Target, a nucleoside diphosphate kinase regulator from Burkholderiales: MNHITNSFRVLNELDHVRIDRLLSRKGQAGDTLNELLDDADIVPPRQVPGDVVTMYTRVIVLDLADGAQRTLTLCYPEDADASAGFVSVLSPIGTALLGRRAGEETQWTTPTGAVQRLRIVELLFQPEASGDYTR

Starting antibody Fv: VH: QVQLQQSGAELVRPGTSVKISCKASGYGVGNAFMGWVKQRPGHGLEWIGDIFFLIGKANYNEKFKGKATLTADTSSSTAYMQLSSLTSEDSAVYFCATGGLQFPYWGQGTTLTVSS VL: DIQMTQSSSSFSVSLGDRTTITCKASEDIYIMLAWFQQKPGNAPRLLISGADDRNTGVPSRFSGSGSGKDYTLSITSLQTEDVATYYCQQFIDDVPTFGGGTKLEIK

Modelled complex:
Amino acid sequence: MNHITNSFRVLNELDHVRIDRLLSRKGQAGDTLNELLDDADIVPPRQVPGDVVTMYTRVIVLDLADGAQRTLTLCYPEDADASAGFVSVLSPIGTALLGRRAGEETQWTTPTGAVQRLRIVELLFQPEASGDYTR
Amino acid sequence: QVQLQQSGAELVRPGTSVKISCKASGYGVGNAFMGWVKQRPGHGLEWIGDIFFLIGKANYNEKFKGKATLTADTSSSTAYMQLSSLTSEDSAVYFCATGGLQFPYWGQGTTLTVSS
Amino acid sequence: DIQMTQSSSSFSVSLGDRTTITCKASEDIYIMLAWFQQKPGNAPRLLISGADDRNTGVPSRFSGSGSGKDYTLSITSLQTEDVATYYCQQFIDDVPTFGGGTKLEIK
């Protein structure tokens, strides 16, 4: 089990419901994302802080192992596109990003047991901060 | 203040194509979706699809695949919908809308009349 | 796709009355429902999102409620400017669908 190692995640209410519904339809249980959903602080979309990685937030991350920066967009599986930097919320990196804030570090354990770490450097776009509360 | 300005009314013949534009102002479109909605006289509202400006990725209602083609130009903040192989069933008012799937912002509508 | 059903296509009400408009989803939409008002010649106007969250500038006489598959829009103290067609819409997934609309008329 990839354990959440620090502060509570913050999710807007819509993202929480949609992801929970997605996991139920895929029959996934007992997984890190389910535990994240159970533990998260859930807020109305209009009240989500502007520095929180929500669904369809575009973010710059720093890989702490090699210092490389990447621009990623957190998305649902049907929109995933590695060449465009669209990462599924179901992926290990997407799960590690969801609900974290700018300036925070996050991590996950690969299937081989290696720990991967990144820092959330900056949010380039958050739907809620732009008035889009339903993406 | 957000405004969506659509191109004007169109009167066209069956079997042709038409392209409707929707220009956004007061709203950062670079990371936005633009949705399109059809309304026929005496009918309700039908979602046609949407397009993500940044990468030009469109999602379509299955009913409109092959009928509608969505494109976007982020530099001009303008989304486009092309309707092809027009029939009388395509006569409707077409709206662009954005701000999320609950659509807080709407264009004024573009009336399309397909007449023989 | 999720079907949205508004069982009444139209009805007449008196000024100052309370009225309700109902909407039923074909599956649980977890309160991810919006209500729109549309007057002739105009675009739809968002009234309520999240089943009960009134949009900015919408008068307090409009309220929404419901859960699961069953939702209602309530209008109290009906005014002449409330004559319109009202649509429900689900946004639980990325394929939004609308109800058929309910036209509200003054007796």
């Amino acid at each position: 089990m990839n354990h959440i190692t620090n502060s509570f995640r913050v999710l807007n209410e819509l993202d929480h419901v949609r992801i929970d519904r997605l996991l139920s339809r895929k029959g996934q249980a007992g997984d890190t994302l389910n535990e994240l959903l159970d533990d998260a602080d859930i807020v109305p979309p209009r009240q989500v802080p502007g520095d929180v990685v929500t669904m369809y937030t575009r973010v710059i991350v720093l890989d702490l192992a090699d210092g490389a920066q990447r621009t990623l967009t957190l998305c649902y599986p049907e929109d995933a596109d590695a060449s465009a930097g669209f990462v599924s919320v179901l992926s290990p990196i997407g799960t590690a990003l969801l609900g974290r804030r700018a300036g925070e570090e996050t991590q996950w354990t690969t299937p081989t047991g290696a720990v991967q770490r990144l820092r959330i450097v900056e949010l380039l776009f958050q739907p809620e901060a732009s008035g889009d509360y339903t993406r | 203040q957000v405004q969506l300005q659509q191109s004007g009314a169109e009167l066209v013949r069956p079997g042709t194509s038409v392209k409707i534009s929707c220009k956004a102002s007061g709203y950062g479109v670079g990371n936005a979706f633009m949705g399109w909605v059809k309304q026929r006289p005496g009918h309700g509202l039908e979602w046609i699809g949407d397009i993500f400006f940044l990468i030009g990725k469109a999602n379509y209602n299955e009913k409109f695949k092959g009928k509608a083609t969505l494109t976007a130009d982020t530099s001009s903040s303008t989304a486009y919908m092309q309707l092809s192989s027009l029939t009388s069933e395509d006569s409707a008012v077409y709206f662009c809308a954005t701000g999320g799937l609950q659509f807080p912002y709407w264009g004024q509508g573009t009336t399309l009349t397909v007449s023989s | 796709d999720i079907q949205m059903t508004q069982s009444s296509s139209s009805f007449s009400v008196s000024l100052g009355d309370r009225t309700t408009i109902t909407c039923k989803a074909s599956e649980d939409i977890y309160i991810m429902l919006a209500w729109f008002q549309q007057k002739p010649g105009n675009a739809p106007r968002l009234l309520i999102s999240g089943a009960d969250d009134r949009n900015t500038g919408v008068p307090s006489r409009f309220s929404g409620s419901g859960s699961g598959k069953d939702y209602t829009l309530s209008i109290t103290s009906l005014q002449t400017e409330d004559v319109a067609t009202y649509y429900c819409q689900q946004f639980i997934d990325d394929v939004p669908t609308f109800g058929g609309g309910t036209k509200l008329e003054i007796k």

Binder residues are marked HC (heavy chain) or LC (light chain), and unmarked residues belong to the target. Numbering is sequential along each chain, not by an antibody scheme. All structures and binding outcomes here were computed, and none was measured in an assay.

The site had three main parts. A helix carrying L14, V17, R18 and R21 faced CDR-L1 and CDR-L3, while a strand surface of Y56, R58, F86 and F125 faced CDR-H1 and CDR-H2. The target's C-terminal tail, ending in T134 and R135, ran along CDR-H3. The starting design also made salt bridges, including HC D50 to R135, HC K57 to D79 and LC D53 to R46.

## Design 1: HC F33E, HC G99N, LC Y30R

Computed binding went down sharply with HC F33E, HC G99N and LC Y30R. In the starting design, HC F33 lay against Y56 and R135, HC G99 grazed the tail, and LC Y30 rested on V17. The variant could not be placed reliably, so its contacts were unknown. Trading two aromatic rings for charges plausibly removed useful packing, though no single replacement could be blamed.

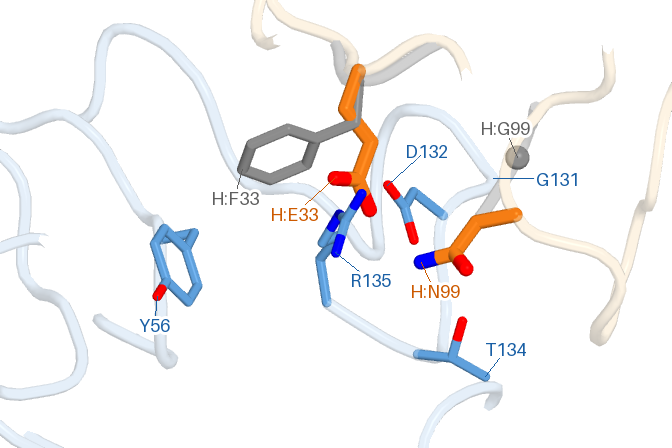
HC G99N and HC F33E laid onto the earlier pose near Y56, D132 and R135, with old side chains gray, new ones orange and target residues blue. Each close-up shows one of several predicted models, with close polar atoms joined by dashes; some don't hold up in repeat predictions, and the text doesn't count them.

## Design 2: HC K57N, LC D93Y

The pair HC K57N and LC D93Y ranked far worse than the starting design, which remained the incumbent. HC K57 in CDR-H2 had formed a salt bridge with D79, and LC D93 in CDR-L3 another with R21. No dependable pose emerged, but both new side chains were neutral, making lost charge pairing a reasonable explanation.

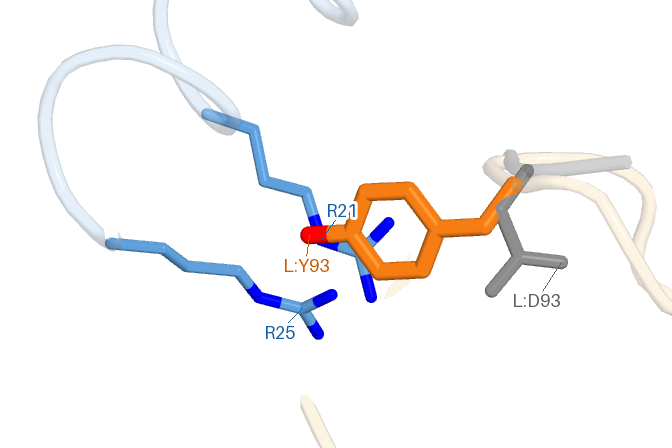
LC D93Y laid onto the earlier pose, with R21 and R25.

## Design 3: LC I92Q

On its own, LC I92Q sent computed binding far down. This CDR-L3 isoleucine had sat against V17 and R21 while its backbone hydrogen-bonded to R18. The model gave no trustworthy placement for the variant. A polar amide was probably a poor match for a surface formed by valine and the aliphatic stem of arginine.

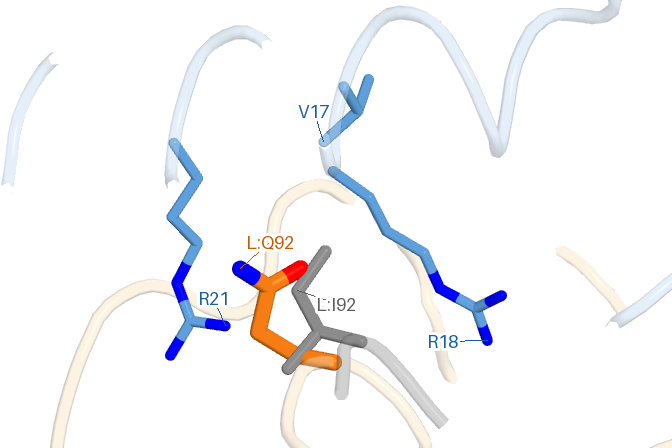
LC I92Q laid onto the earlier pose, with V17, R18 and R21.

## Design 4: LC Y30W

With LC Y30W, the design ranked worse than the incumbent. Tryptophan in CDR-L1 rested on V17 as tyrosine had, so the larger ring found no new partner. Elsewhere, HC L101 lost its packing against R135. These contacts did not clearly explain the drop.

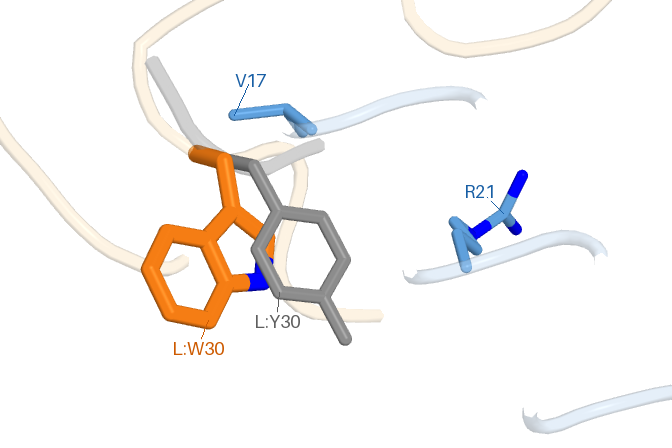
LC Y30W beside V17 and R21.

## Design 5: HC G100A, LC F91I, LC D93E

Combining HC G100A, LC F91I and LC D93E brought computed binding down steeply. HC G100 had lightly touched D132 and T134, and LC D93 had paired with R21. LC F91 had spanned helix and tail, contacting L14 and T134 with a backbone hydrogen bond to R18. The replacements were chemically conservative, yet no reliable pose was found. Shape may have mattered at one or more of these positions, beyond hydrophobicity or charge.

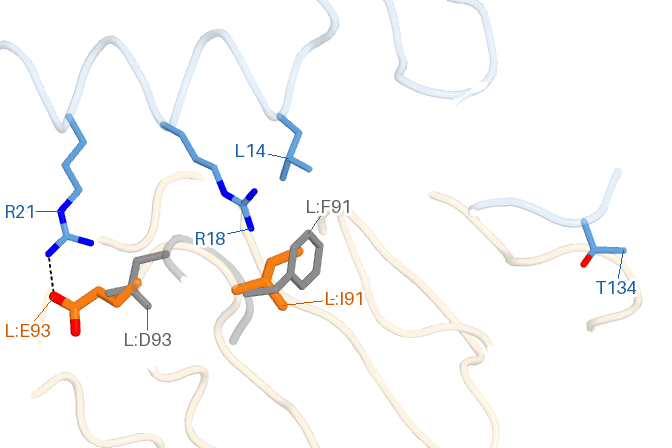
LC F91I and LC D93E with L14, R18, R21 and T134.

## Design 6: HC G99P

Computed binding went up with HC G99P, and this design became the incumbent. The CDR-H3 glycine had only skimmed G131 through T134, whereas proline packed against D132. HC F33 and HC F52 also gained contact with F125, and HC K57 with F86, although HC L101 lost its packing against R135. Proline adds a small nonpolar surface and restricts the backbone, so it may have held the loop in a shape that seated the heavy chain better.

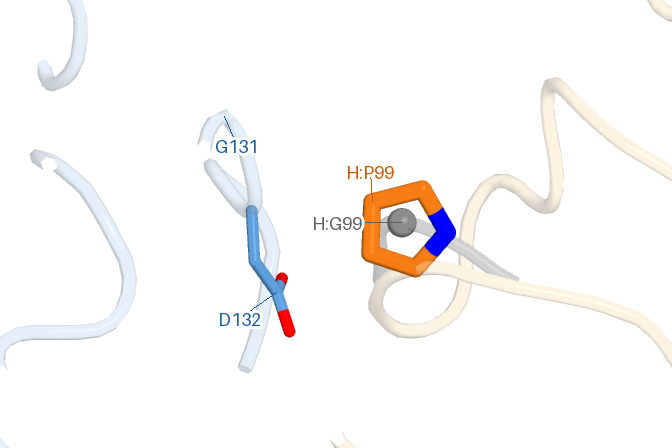
HC G99P next to G131 and D132.

## Design 7: HC Y27S, LC M32F

Adding HC Y27S and LC M32F gave a design that ranked better, and both were carried forward. In the incumbent, LC M32 had packed against L14 alone, while phenylalanine reached E13, L14 and V17. HC Y27 in CDR-H1 had merely brushed S130, and serine made no steady contact. LC Y30 lost a contact with R21. Broader coverage of the helix by a rigid ring was the likelier source of the gain, but the replacements were not tested apart.

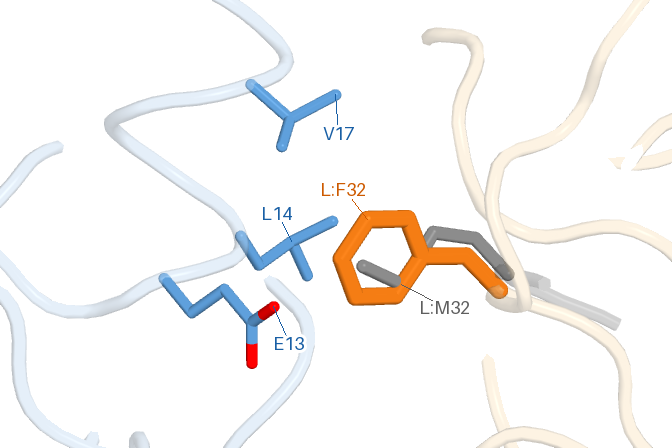
LC M32F with E13, L14 and V17.

## Design 8: LC F32V, LC F91K

LC F32V together with LC F91K ranked far worse. Valine kept L14 and V17 but no longer reached E13. Lysine gave up the contacts of LC F91 with L14, R18 and T134, instead lying against R135 and hydrogen-bonding to its backbone. The pose shifted: HC N31 gained a hydrogen bond to R58, among other new contacts, but CDR-H2 lost contacts with D79, F86 and F125. One or both rings probably helped set the binder's orientation.

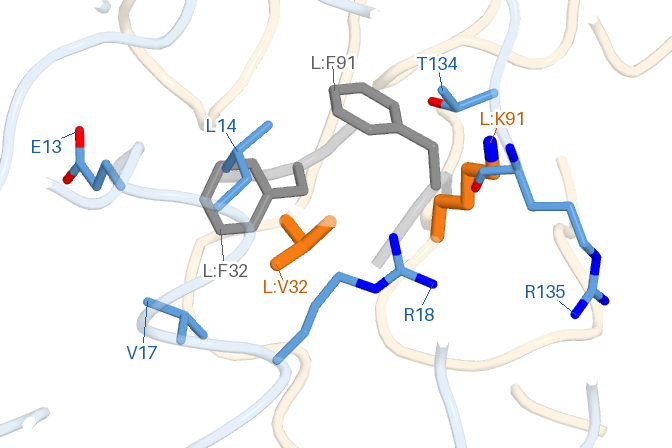
LC F91K and LC F32V with E13, L14, V17, R18, T134 and R135.

## Design 9: HC K57P, LC D28S

After HC K57P and LC D28S, computed binding went down. The incumbent's HC K57 had hydrogen-bonded to the D79 backbone and lain along D81 and F86. Proline, short and without a donor, kept only F86. LC position 28 grazed R21 both before and after, which pointed to the heavy-chain replacement without isolating it.

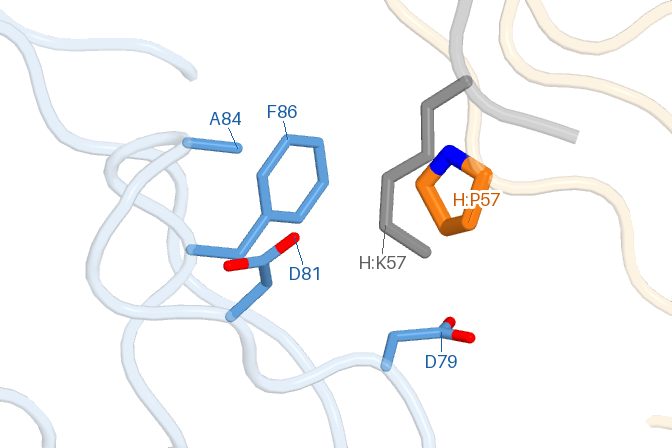
HC K57P with D79, D81, A84 and F86.

## Design 10: HC P99V, HC Q102D, LC Y30E

The design carrying HC P99V, HC Q102D and LC Y30E ranked far worse. Valine only brushed D132, where proline had packed. HC D102 formed a salt bridge with R46 in place of the glutamine's contacts with T134, and the backbone hydrogen bonds from HC G100 to D132 and HC L101 to T134 disappeared. LC E30 stayed on V17 but lost the tyrosine's packing and hydrogen bond with E13, which carries the same charge as the new side chain. New contacts around P45 and R46 apparently did not make up for these losses.

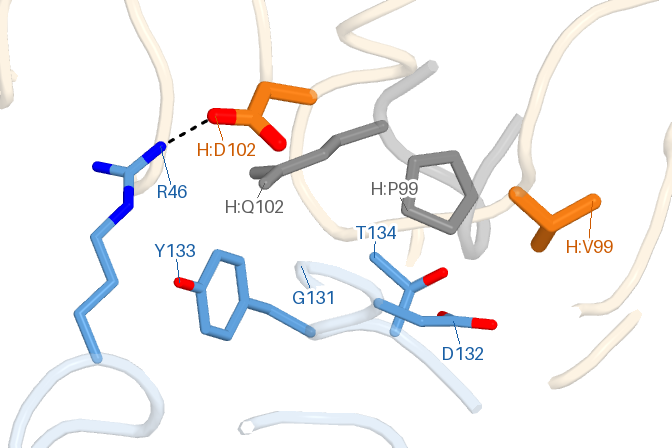
HC Q102D and HC P99V with R46, D132 and T134, the old binder laid onto the new pose.

## Design 11: HC L54P, HC G100A, LC I92L

HC L54P, HC G100A and LC I92L together lowered computed binding. LC L92 preserved the backbone bond to R18 and the packing against R21, and HC position 54 stayed in marginal contact with R58. HC A100, however, lacked the glycine's backbone hydrogen bond to D132. HC K57 also lost its bond to D79, while LC D53 gained packing against R46. Altered backbone geometry in either heavy-chain loop could have accounted for the result.

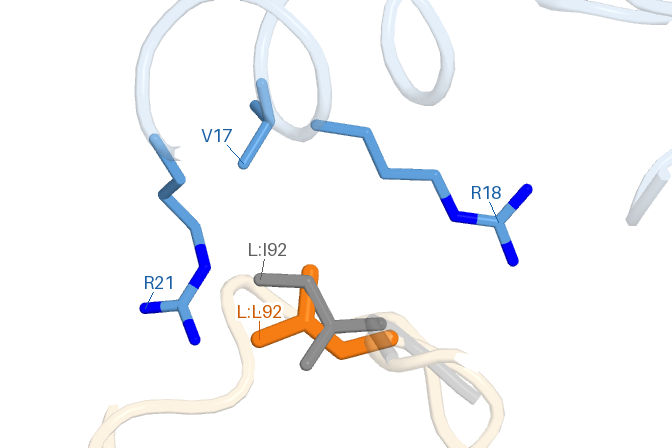
LC I92L with V17, R18 and R21.

## Design 12: HC G100Y

The single replacement HC G100Y ranked far worse. Glycine had hydrogen-bonded to D132 through its backbone, and with tyrosine the complex could not be modelled with confidence. Both designs with alanine here had also fallen behind, though alongside other replacements. The position probably had little room for a side chain, or needed glycine's backbone freedom.

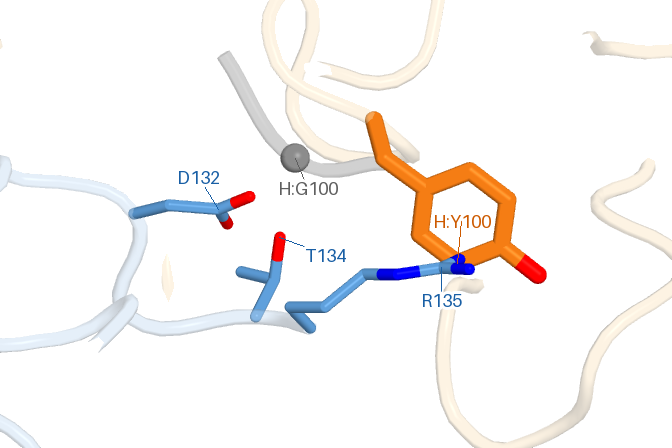
HC G100Y with D132, T134 and R135.

## Design 13: HC A32H

Computed binding was essentially unchanged by HC A32H, and the incumbent stayed. Alanine in CDR-H1 had just reached F125, whereas histidine lay against S130, and HC K57 gained packing against D79. The position seemed to accept a larger residue without profiting from it.

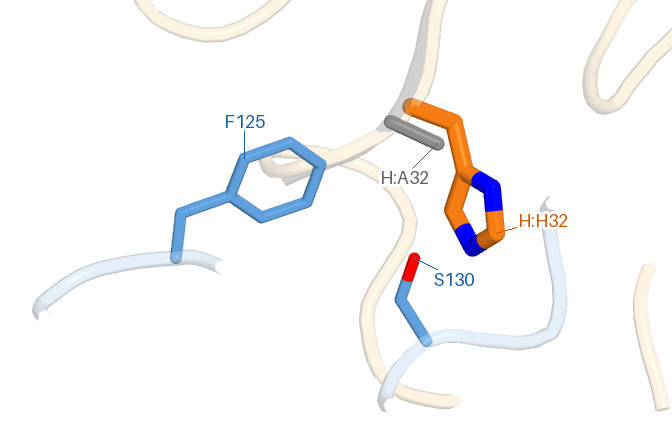
HC A32H near F125 and S130.

## Design 14: HC F33W, HC F52L, HC Q102D

With HC F33W, HC F52L and HC Q102D, the design ranked better and became the incumbent. Tryptophan offered a broader ring to the same partners, Y56 and R135, and leucine kept F86 while giving up F125. Nearby, HC L54 settled against R58 and HC N59 hydrogen-bonded to D79. HC K57 exchanged its F86 contact and its bond to the D79 backbone for packing against D79.

HC D102 retained the glutamine's packing and backbone bond with T134 and added a side-chain hydrogen bond to it. The same aspartate had paired with R46 in design 10, so its role appeared to depend on its surroundings, perhaps on HC P99. None of the three replacements could be credited alone.

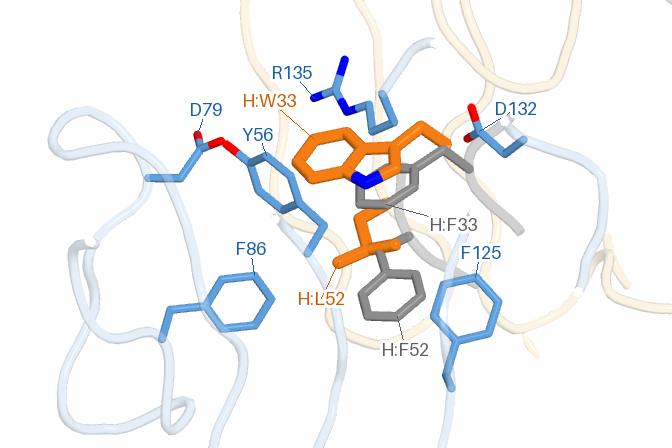
HC F33W and HC F52L with Y56, D79, F86, F125 and R135.

## The resulting binder

Design 14 was the best overall, ranking far better than the start with a confidently predicted interface. It carried HC Y27S, HC F33W, HC F52L, HC G99P, HC Q102D and LC M32F.

Final sequence: VH: QVQLQQSGAELVRPGTSVKISCKASGSGVGNAWMGWVKQRPGHGLEWIGDILFLIGKANYNEKFKGKATLTADTSSSTAYMQLSSLTSEDSAVYFCATPGLDFPYWGQGTTLTVSS VL: DIQMTQSSSSFSVSLGDRTTITCKASEDIYIFLAWFQQKPGNAPRLLISGADDRNTGVPSRFSGSGSGKDYTLSITSLQTEDVATYYCQQFIDDVPTFGGGTKLEIK

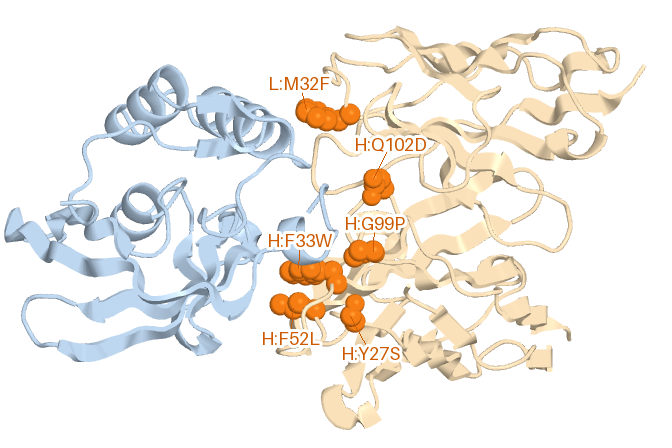
The whole final complex, with the target pale blue, the binder pale orange and side chains that differ from the start as orange spheres.

Along the target's tail, the predictions favored a CDR-H3 that bonded to D132 and T134 through its backbone, with proline at HC 99, glycine at HC 100 and a polar residue at HC 102 facing T134. On the helix they favored phenylalanine at LC 32 and LC 91, an aliphatic side chain at LC 92, and tyrosine over tryptophan at LC 30. On the strand surface, the better designs kept an aromatic at HC 33 against Y56 and the adjacent R135, and hydrophobic residues at HC 52 and HC 55 against F86. They also retained HC K57 near D79 and acids facing the arginines: HC D50 at R135, LC D53 at R46, and LC E27 and LC D93 at R21.

The predictions most directly disfavored bulk at HC 100 and a polar amide at LC 92. Combined replacements also argued against putting charges in place of the interface aromatics, stripping salt bridges, or introducing proline at HC 54 or HC 57.